A binder for this site on a DUF1934 domain-containing protein from Fusobacteriota faced a mixed chemical problem. The strands and loops there set aromatic and aliphatic side chains among acids and bases, so covering the nonpolar patches meant accommodating charged neighbors too. All structures and binding effects described here were computed, not measured.

Target: MKLRVKTTDSFGENYDKTFEATKEESNVGIKYTYSDEHAKVRIFILKDKIQIIRDGDIRSNKLLKENQKTSFAYKASYMSRNFEIFTKSLTIVDKKISAVYSIFEEDEILNELTLDIIEL

Starting nanobody: QVQLQESGGGLVQAGGSLRLSCAASGTTFSRYDFGWYRQAPGKERELVAGILNDGSTTYADSVKSRFTISRDNAKNTVYLQMNSLKPEDTAVYYCAADDAYSPDYDYWGQGTQVTVSS

Folding the sequences together gives this model.
Amino acid sequence: MKLRVKTTDSFGENYDKTFEATKEESNVGIKYTYSDEHAKVRIFILKDKIQIIRDGDIRSNKLLKENQKTSFAYKASYMSRNFEIFTKSLTIVDKKISAVYSIFEEDEILNELTLDIIEL
Amino acid sequence: QVQLQESGGGLVQAGGSLRLSCAASGTTFSRYDFGWYRQAPGKERELVAGILNDGSTTYADSVKSRFTISRDNAKNTVYLQMNSLKPEDTAVYYCAADDAYSPDYDYWGQGTQVTVSS
């Protein structure tokens, strides 16, 4: 199946890509799996949270829970960073996930992003 | 979106030097962390050197004291100075970038071939 992943940020940067993905459903939630040229990505859609795991030369683990500050671990071969995320809104509606969240490092806001994940 | 273009590869004798360049476009260069990676035929891609947006650097043990990574924010370019080259340095060299303010995605160049003859 096809999965569209879009982001925009407060600096005007954007990302909009469509992937061939696999979808797995269970009693705990939905899992999407796709690969880009450089990493395997797993997106877990759970009752009240979304977890996005990127696994490649650059690895990350991002947790989004509405109205909560959560961790965002980021690791490249040459360094690791620990960010925090505050998710302002998280909407899971048939075939579309939308989130608005901010990224922090050491209590300093770095960016605000809009994320859309769309089954096509 | 960031676009990266490597240059400066080629054939060089052991003990020689090369300087690789990675030109970045379509981005605010000073925000990004950069890395040089290499991949020899039949081997996994490995980190060579990295440079953070604050200028901090790191190196693989195999290239320490021989290679120097640097960045020129005015020219939107990252460099890898490679000295005292050895045949085991033969590989395709890739420039990679990640946004220090939104590290969800990484960007890669197409690579440049470095061949070190004995």
């Amino acid at each position: 199946m096809k999965l569209r992943v879009k982001t925009t940020d407060s600096f005007g940067e954007n990302y909009d890509k469509t992937f061939e993905a696999t979808k797995e459903e269970s009693n705990v939630g939905i899992k999407y799996t796709y690969s880009d040229e450089h990493a395997k990505v797993r997106i877990f859609i759970l009752k009240d949270k979304i977890q996005i795991i990127r696994d490649g030369d650059i690895r990350s683990n991002k947790l989004l829970k509405e109205n909560q500050k959560t961790s965002f671990a980021y690791k490249a071969s040459y360094m690791s960073r620990n960010f925090e995320i505050f998710t302002k809104s998280l909407t899971i509606v048939d075939k579309k996930i939308s989130a608005v969240y901010s990224i922090f490092e050491e209590d300093e806001i770095l960016n605000e992003l809009t994320l859309d994940i769309i089954e096509l | 979106q960031v676009q990266l273009q490597e240059s400066g590869g080629g054939l060089v004798q052991a003990g020689g030097s090369l300087r690789l360049s990675c030109a970045a476009s379509g981005t605010t260069f000073s925000r990004y962390d950069f890395g040089w990676y290499r991949q020899a035929p039949g081997k996994e891609r490995e980190l060579v050197a990295g440079i953070l947006n604050d200028g901090s650097t790191t190196y693989a043990d195999s290239v320490k004291s021989r290679f120097t990574i640097s960045r020129d924010n005015a020219k939107n370019t990252v460099y890898l100075q490679m000295n005292s080259l050895k045949p085991e340095d033969t590989a395709v060299y890739y420039c990679a970038a990640d946004d220090a303010y939104s590290p969800d995605y990484d960007y890669w160049g197409q690579g440049t071939q470095v061949t070190v003859s004995s």

Numbering runs sequentially along each chain, without an antibody scheme. Edited residues belong to the binder, and the partners they touch belong to the target. A script chose the edits and applied them to the template, the best design so far.

The first step made L52P in CDR2 with Y101V and D104N in CDR3. The old residues had no assignable contacts, because the starting design lacked a reliable pose. Once these edits were introduced, the nanobody became a tighter binder in prediction, and all three were carried forward. P52 lay against Y78. V101 met I103, L110 and N111, with a backbone hydrogen bond to N111, while N104 rested on Y15 and hydrogen-bonded to the backbone of N14. A compact hydrophobe plausibly suited the aliphatic patch, though no edit could be credited alone.

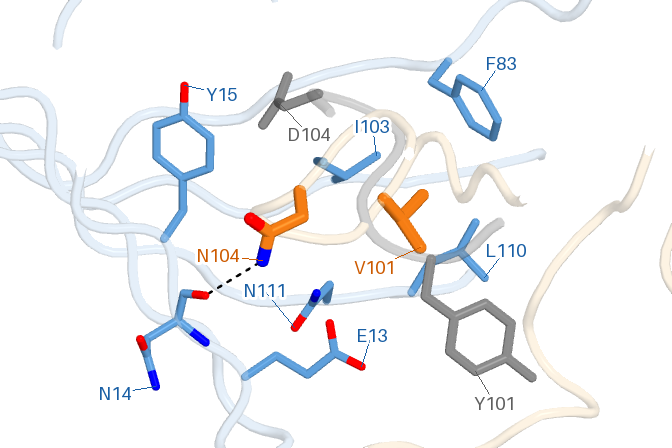
Y101V and D104N are shown near target N14, Y15, I103, L110 and N111, with old side chains gray, new ones orange and target residues blue. Dashes in these pictures mark polar contacts in a single prediction; a bond that most other predictions lack is treated as absent in the text.

Next came R31K in CDR1, where the arginine had formed a salt bridge with D9 and leaned on F11. This binder was a comparable predicted hit to the template, which stayed. The lysine paired with E13 instead, so one salt bridge apparently substituted for another.

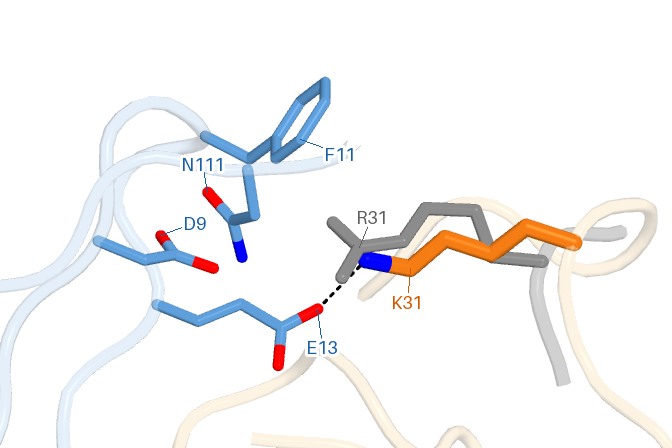
R31K is shown with target D9, F11 and E13.

R31Y and D33K in CDR1 were then combined with D106F in CDR3. R31 had engaged D9 and F11, D33 had touched Y78, and D106 had lain against I58 while pairing with R54. Scoring suggested far poorer binding. No dependable pose remained, and removing two salt bridges while reversing a charge may have been too much.

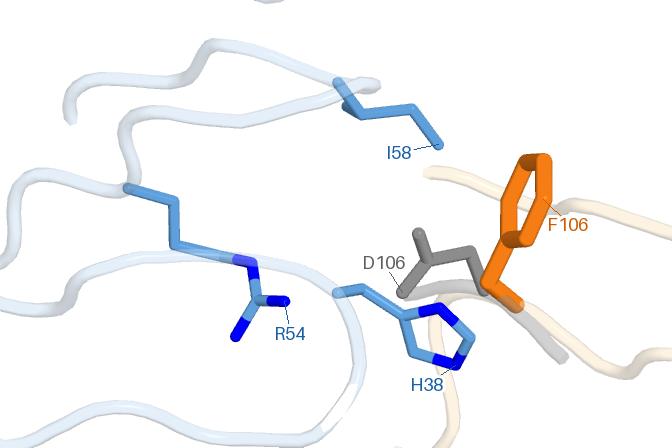
D106F is shown with target H38, R54 and I58.

A100V, P103L and N104D all fell in CDR3. A100 had contacted Y74 and F83, P103 had covered T7, T8, D9, E13, N14 and L113, and N104 had held N14 and Y15. The predicted change in binding was a decrease. The pose became uncertain, leaving no contacts to explain the loss.

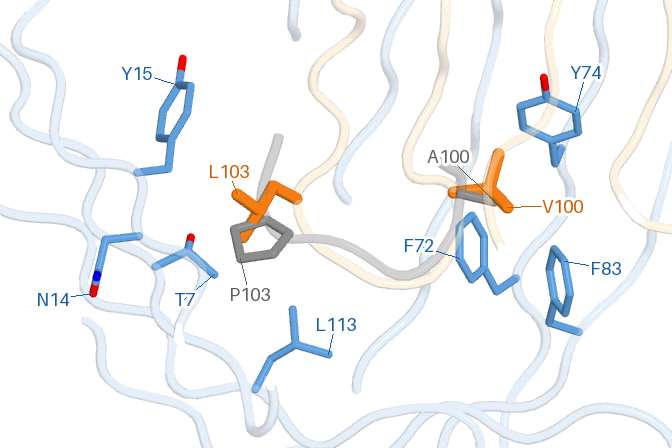
P103L and A100V are shown with target T7, Y74, F83 and L113.

The binder was next changed by R31L, V101I and S102N. R31 had met D9 and F11, V101 had occupied the aliphatic patch, and S102 had grazed D9, E13, N111 and L113. What followed was a large predicted impairment, again without a credible pose. Crowding at the CDR3 tip and the lost CDR1 charge were both possible causes.

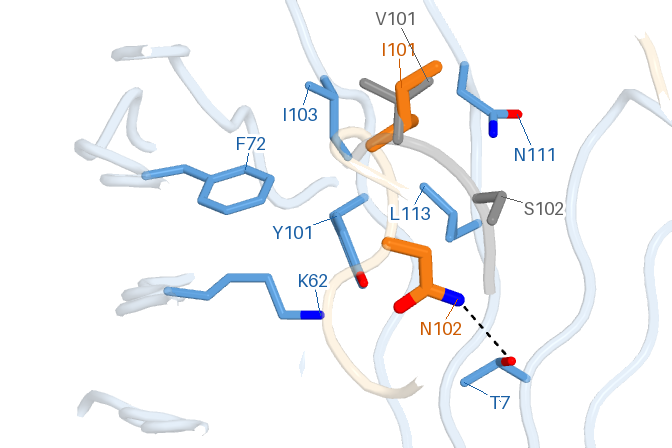
V101I and S102N are shown with target T7, I103, N111 and L113.

Another step brought D33N, D99N and A100E. D33 had rested on Y78, D99 had brushed Y74, and A100 had touched Y74 and F83. When these were modeled, the complex was stabilized, and this design became the template. Both asparagines kept the old contacts. E100 added M79 and R81 to the alanine's partners and formed a salt bridge with R81, while binder P103 left N14. Either the new ion pair or the removal of two aspartates could have helped.

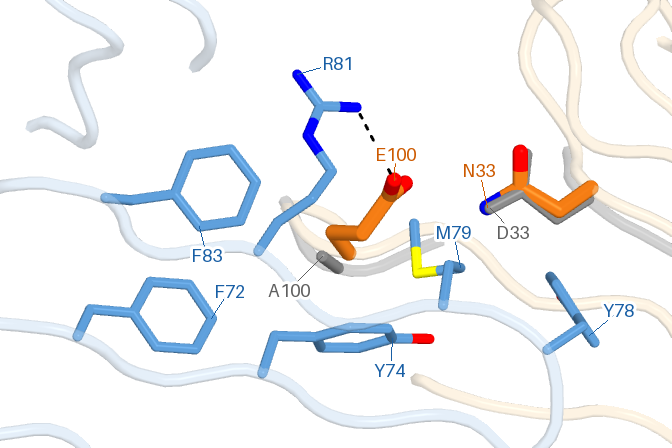
A100E and D33N are shown with target Y74, Y78, M79, R81 and F83.

G50R in CDR2 accompanied S102P and Y105H. G50 had only skimmed Y78, and S102 had skimmed D9, E13 and N111. Y105 had spanned R54, I58, S60, K62 and Y74, hydrogen-bonding to K62. With these edits, the nanobody became a much weaker predicted binder and had no settled pose. Shrinking a broadly engaged ring, constraining the loop or filling the space beside the glycine could each have contributed.

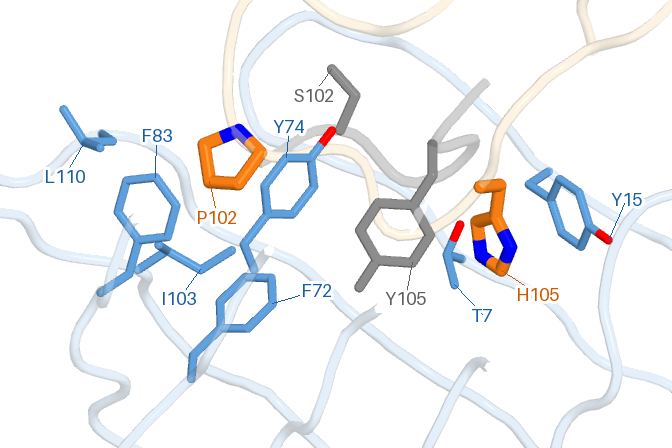
Y105H and S102P are shown with target T7, Y15, Y74 and F83.

N99D, V101F and N104D followed. N99 had brushed Y74, V101 had contacted F83, I103, L110 and N111, and N104 had held N14 and Y15. The result was a weaker predicted hit than the template. D99 sat near the like-charged D9, and F101 kept F83, L110 and the backbone bond but missed I103. Repulsion or a poorer hydrophobic fit may have outweighed the new salt bridge from D104 to K62.

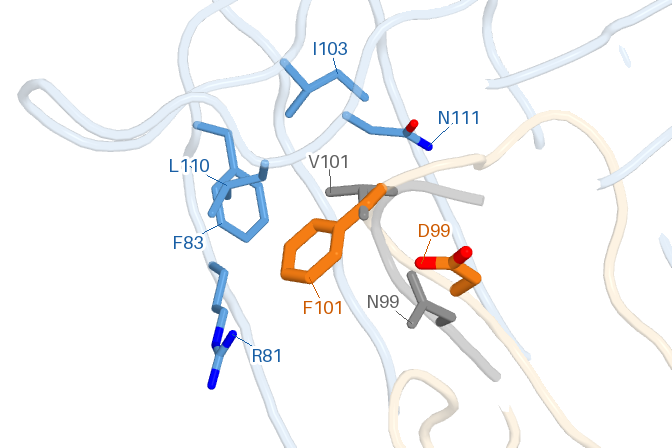
V101F and N99D are shown with target F83, I103, L110 and N111.

E100A removed the glutamate that had touched Y74, M79 and F83 and paired with R81. Scoring suggested essentially unchanged binding, and the template kept E100. The alanine still reached Y74 and F83, although binder V101 left F83. The R81 salt bridge therefore seemed dispensable, which pointed to D33N, D99N or both as the source of the earlier gain.

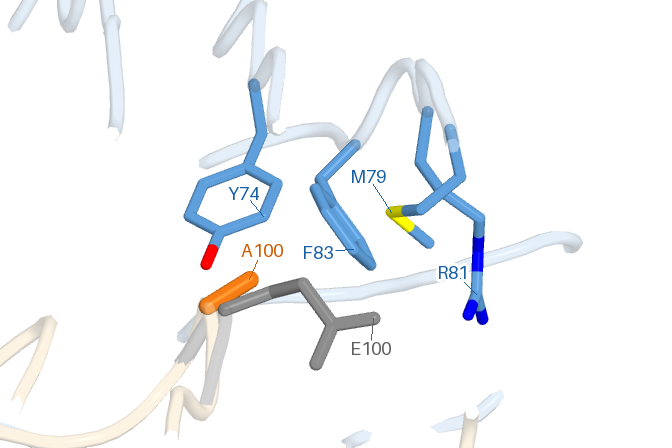
E100A is shown with target Y74, M79, R81 and F83.

R31P, F34I and N99T were tried together. R31 had by then paired with E13 beside F11, while F34 and N99 had only grazed Y78 and Y74, respectively. Computed binding showed a large decrease. P31 made no lasting contact, whereas I34 and T99 remained marginal. The lost arginine was a plausible cause, but proline and the smaller residue at 34 might also have disturbed CDR1.

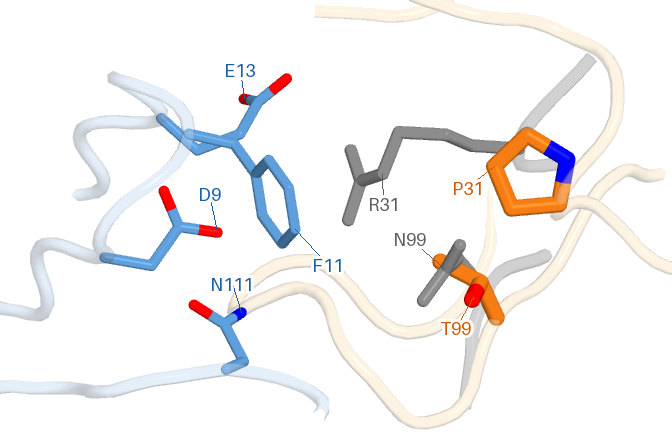
R31P and N99T are shown with target D9, F11 and E13.

G50L, N104S and Y105R replaced the glycine near Y78, the asparagine on N14 and Y15, and the tyrosine spanning R54 through Y74. The predicted consequence was impaired binding. L50 found no stable partner, and S104 hydrogen-bonded to E13. R105 touched Y15 and bonded to Y34 but lay against the like-charged R54. That repulsion probably hurt, as did the release of Y78 by binder N33, P52 and D98.

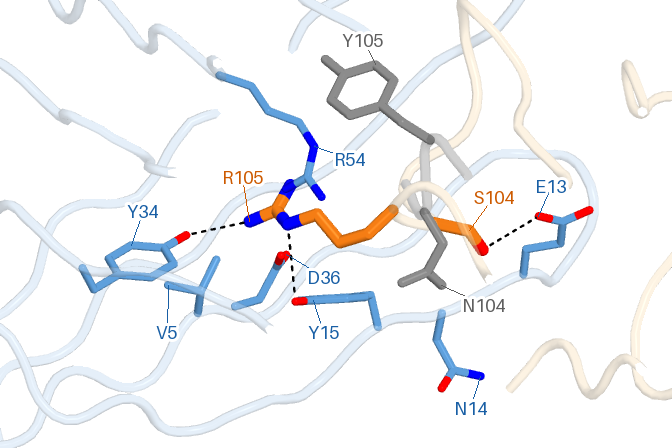
Y105R and N104S are shown with target E13, Y15, Y34 and R54.

P103T altered the proline that had lain across T7, D9, E13 and L113. When it was modeled, the complex was greatly stabilized, and the edit entered the template. T103 settled on T7 and Y15. Binder S102 gained a hydrogen bond to D9 and a backbone bond to K62, and P52 reached M79. Some contacts went, including the salt bridge from binder R31 to E13. Releasing the proline's backbone constraint likely let CDR3 reseat, although the earlier leucine, tried with other edits, had brought no such benefit.

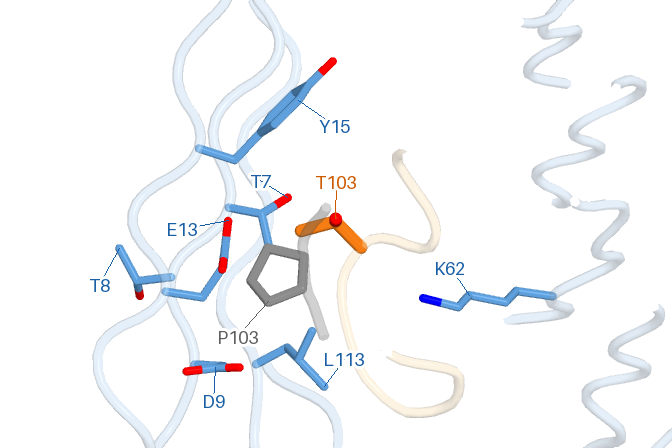
P103T is shown with target T7, D9, E13, Y15 and K62.

R31I, Y32F and D106H came next. R31 had touched F11 and bonded to the backbone of L110, and Y32 had bonded to E13. D106 had contacted H38 and I58, pairing with R54 despite the nearby acid D57. Once edited, the nanobody was expected to bind far more weakly. I31 disengaged, F32 merely grazed E13, and H106 touched H38, D57 and I58 without the salt bridge. Each edit removed a polar link, and the costs probably accumulated.

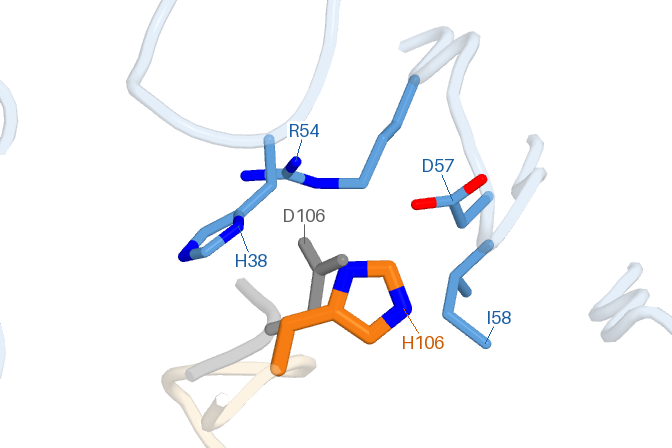
D106H is shown with target H38, R54, D57 and I58.

N33D, D98N and N104D swapped amides and acids. N33 had bonded to Y74 and rested on Y78. D98 had touched I58 and Y74 and bonded to both tyrosines, and N104 had bonded to S60 and, through its backbone, to R54. This binder was a far weaker predicted hit. D33 lost the Y74 bond, N98 kept both tyrosine bonds, and D104 exchanged S60 for a salt bridge with K62. That ion pair apparently could not offset the disturbed network.

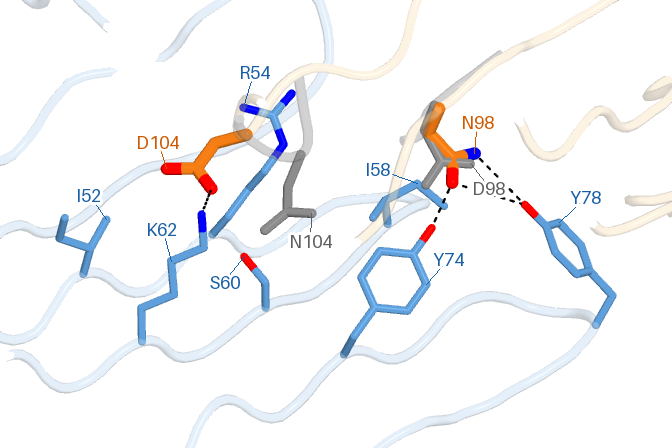
N104D and D98N are shown with target R54, S60, K62, Y74 and Y78.

D98E lengthened the acid that had lain on I58 and Y74 and hydrogen-bonded to Y74 and Y78. Scoring suggested poorer binding. The glutamate kept everything except the Y78 bond, so the shorter reach of aspartate seemed better matched to the tyrosine pair.

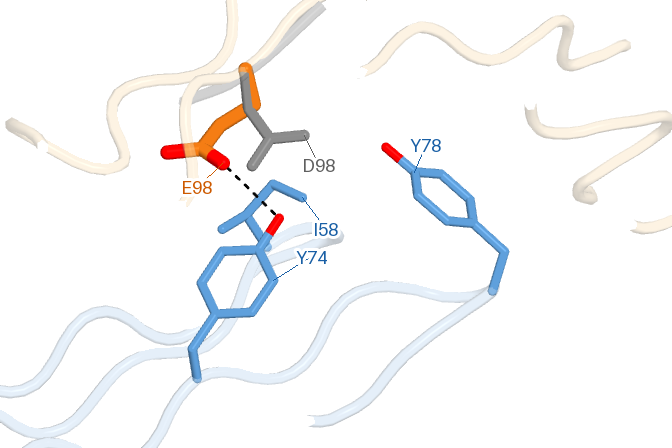
D98E is shown with target I58, Y74 and Y78.

E100S, V101Y and N104Q were combined. E100 had engaged Y74, M79, R81 and F83, V101 had covered F83, I103 and L110 and bonded to N111, and N104 had held R54 and S60. Predicted binding decreased. S100 retained Y74 and F83, Y101 missed I103, and Q104 turned toward T7 and Y15. Binder T103 left those two residues and S102 lost its D9 bond. Since alanine had been tolerated at 100, the larger side chains at 101 and 104 were the likelier causes.

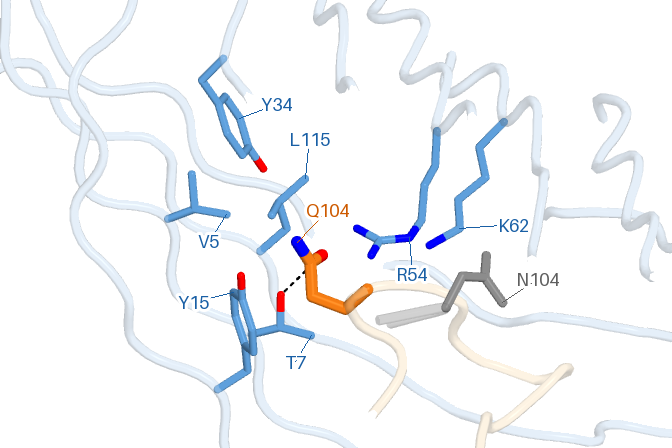
N104Q is shown with target T7, Y15 and R54.

The binder was then changed by S102T, Y105W and D106I. S102 had bonded to D9 and K62, and D106 had paired with R54. Y105 had lain on Y15, D36 and H38, bonding to K17 and E37. A severe impairment followed in the model. T102 kept only the backbone bond, W105 touched Y15, H38 and R54 without hydrogen bonds, and I106 kept I58 and gained a backbone bond to H38 but lost the salt bridge. Nonpolar bulk seemed a poor substitute for those polar links.

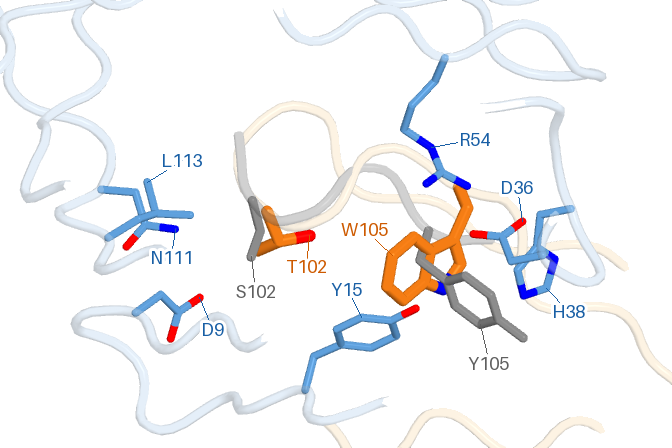
Y105W and S102T are shown with target D9, Y15, D36, H38 and R54.

N33D, G50H and D106N changed the asparagine on Y74 and Y78, the glycine near Y78, and the acid paired with R54. When modeled, the complex was strongly destabilized. D33 lost steady contact, and N106 kept I58 but made only a hydrogen bond to R54. H50 pressed on Y78 while binder P52 left Y78 and M79, suggesting displacement by the histidine on top of a weakened link to R54.

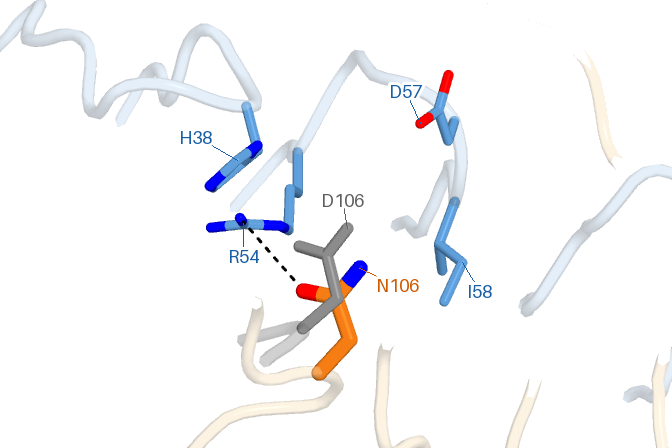
D106N is shown with target H38, R54, D57 and I58.

S102I replaced the serine that had bonded to D9 and, through its backbone, to K62. Once it was introduced, the nanobody became a far weaker predicted binder. The isoleucine lay on E13 with neither bond, and binder T103 left T7 and Y15. New salt bridges from binder R31 to D9 and E13 did not compensate. Together with the asparagine, proline and threonine variants, this suggested a position with room for little beyond serine.

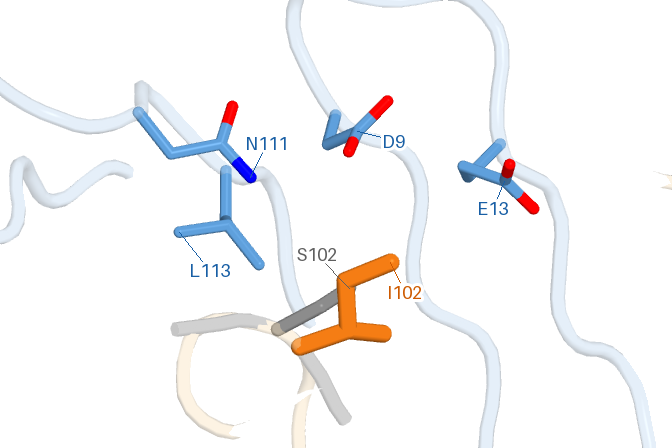
S102I is shown with target D9, E13, N111 and L113.

The best design was the template established by P103T. It carried D33N, L52P, D99N, A100E, Y101V, P103T and D104N, had a confidently modeled interface, and was predicted to bind far better than the start.

Final nanobody: QVQLQESGGGLVQAGGSLRLSCAASGTTFSRYNFGWYRQAPGKERELVAGIPNDGSTTYADSVKSRFTISRDNAKNTVYLQMNSLKPEDTAVYYCAADNEVSTNYDYWGQGTQVTVSS

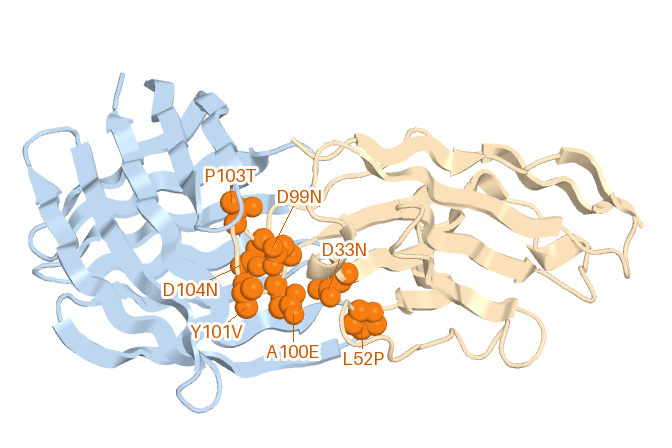
The whole final complex is shown with the target pale blue, the binder pale orange and side chains differing from the start as orange spheres.

The predictions favored an interface carried by CDR3. Single edits gave the firmest guidance: aspartate at binder 98 to bridge target Y74 and Y78, serine at 102 for target D9, and threonine rather than proline at 103 against target T7 and Y15. Position 100 accepted alanine or glutamate, and 31 accepted arginine or lysine on the template where that was tested.

Combined edits suggested, less firmly, a compact valine at binder 101 for target F83, I103 and L110, neutral amides at 33, 99 and 104, tyrosine at 105 for target K17 and E37, and an acid at 106 for target R54. Binder L47, P52 and T58 surrounded target Y78, while framework R45 and W108 met target D57. The predictions disfavored bulk at binder 50 and 102, aromatics at 101, uncharged replacements at 31 and 106, and like charges beside target D9 or R54. An added salt bridge was never enough to explain a gain by itself, and preserving the fit of the loop appeared to matter more.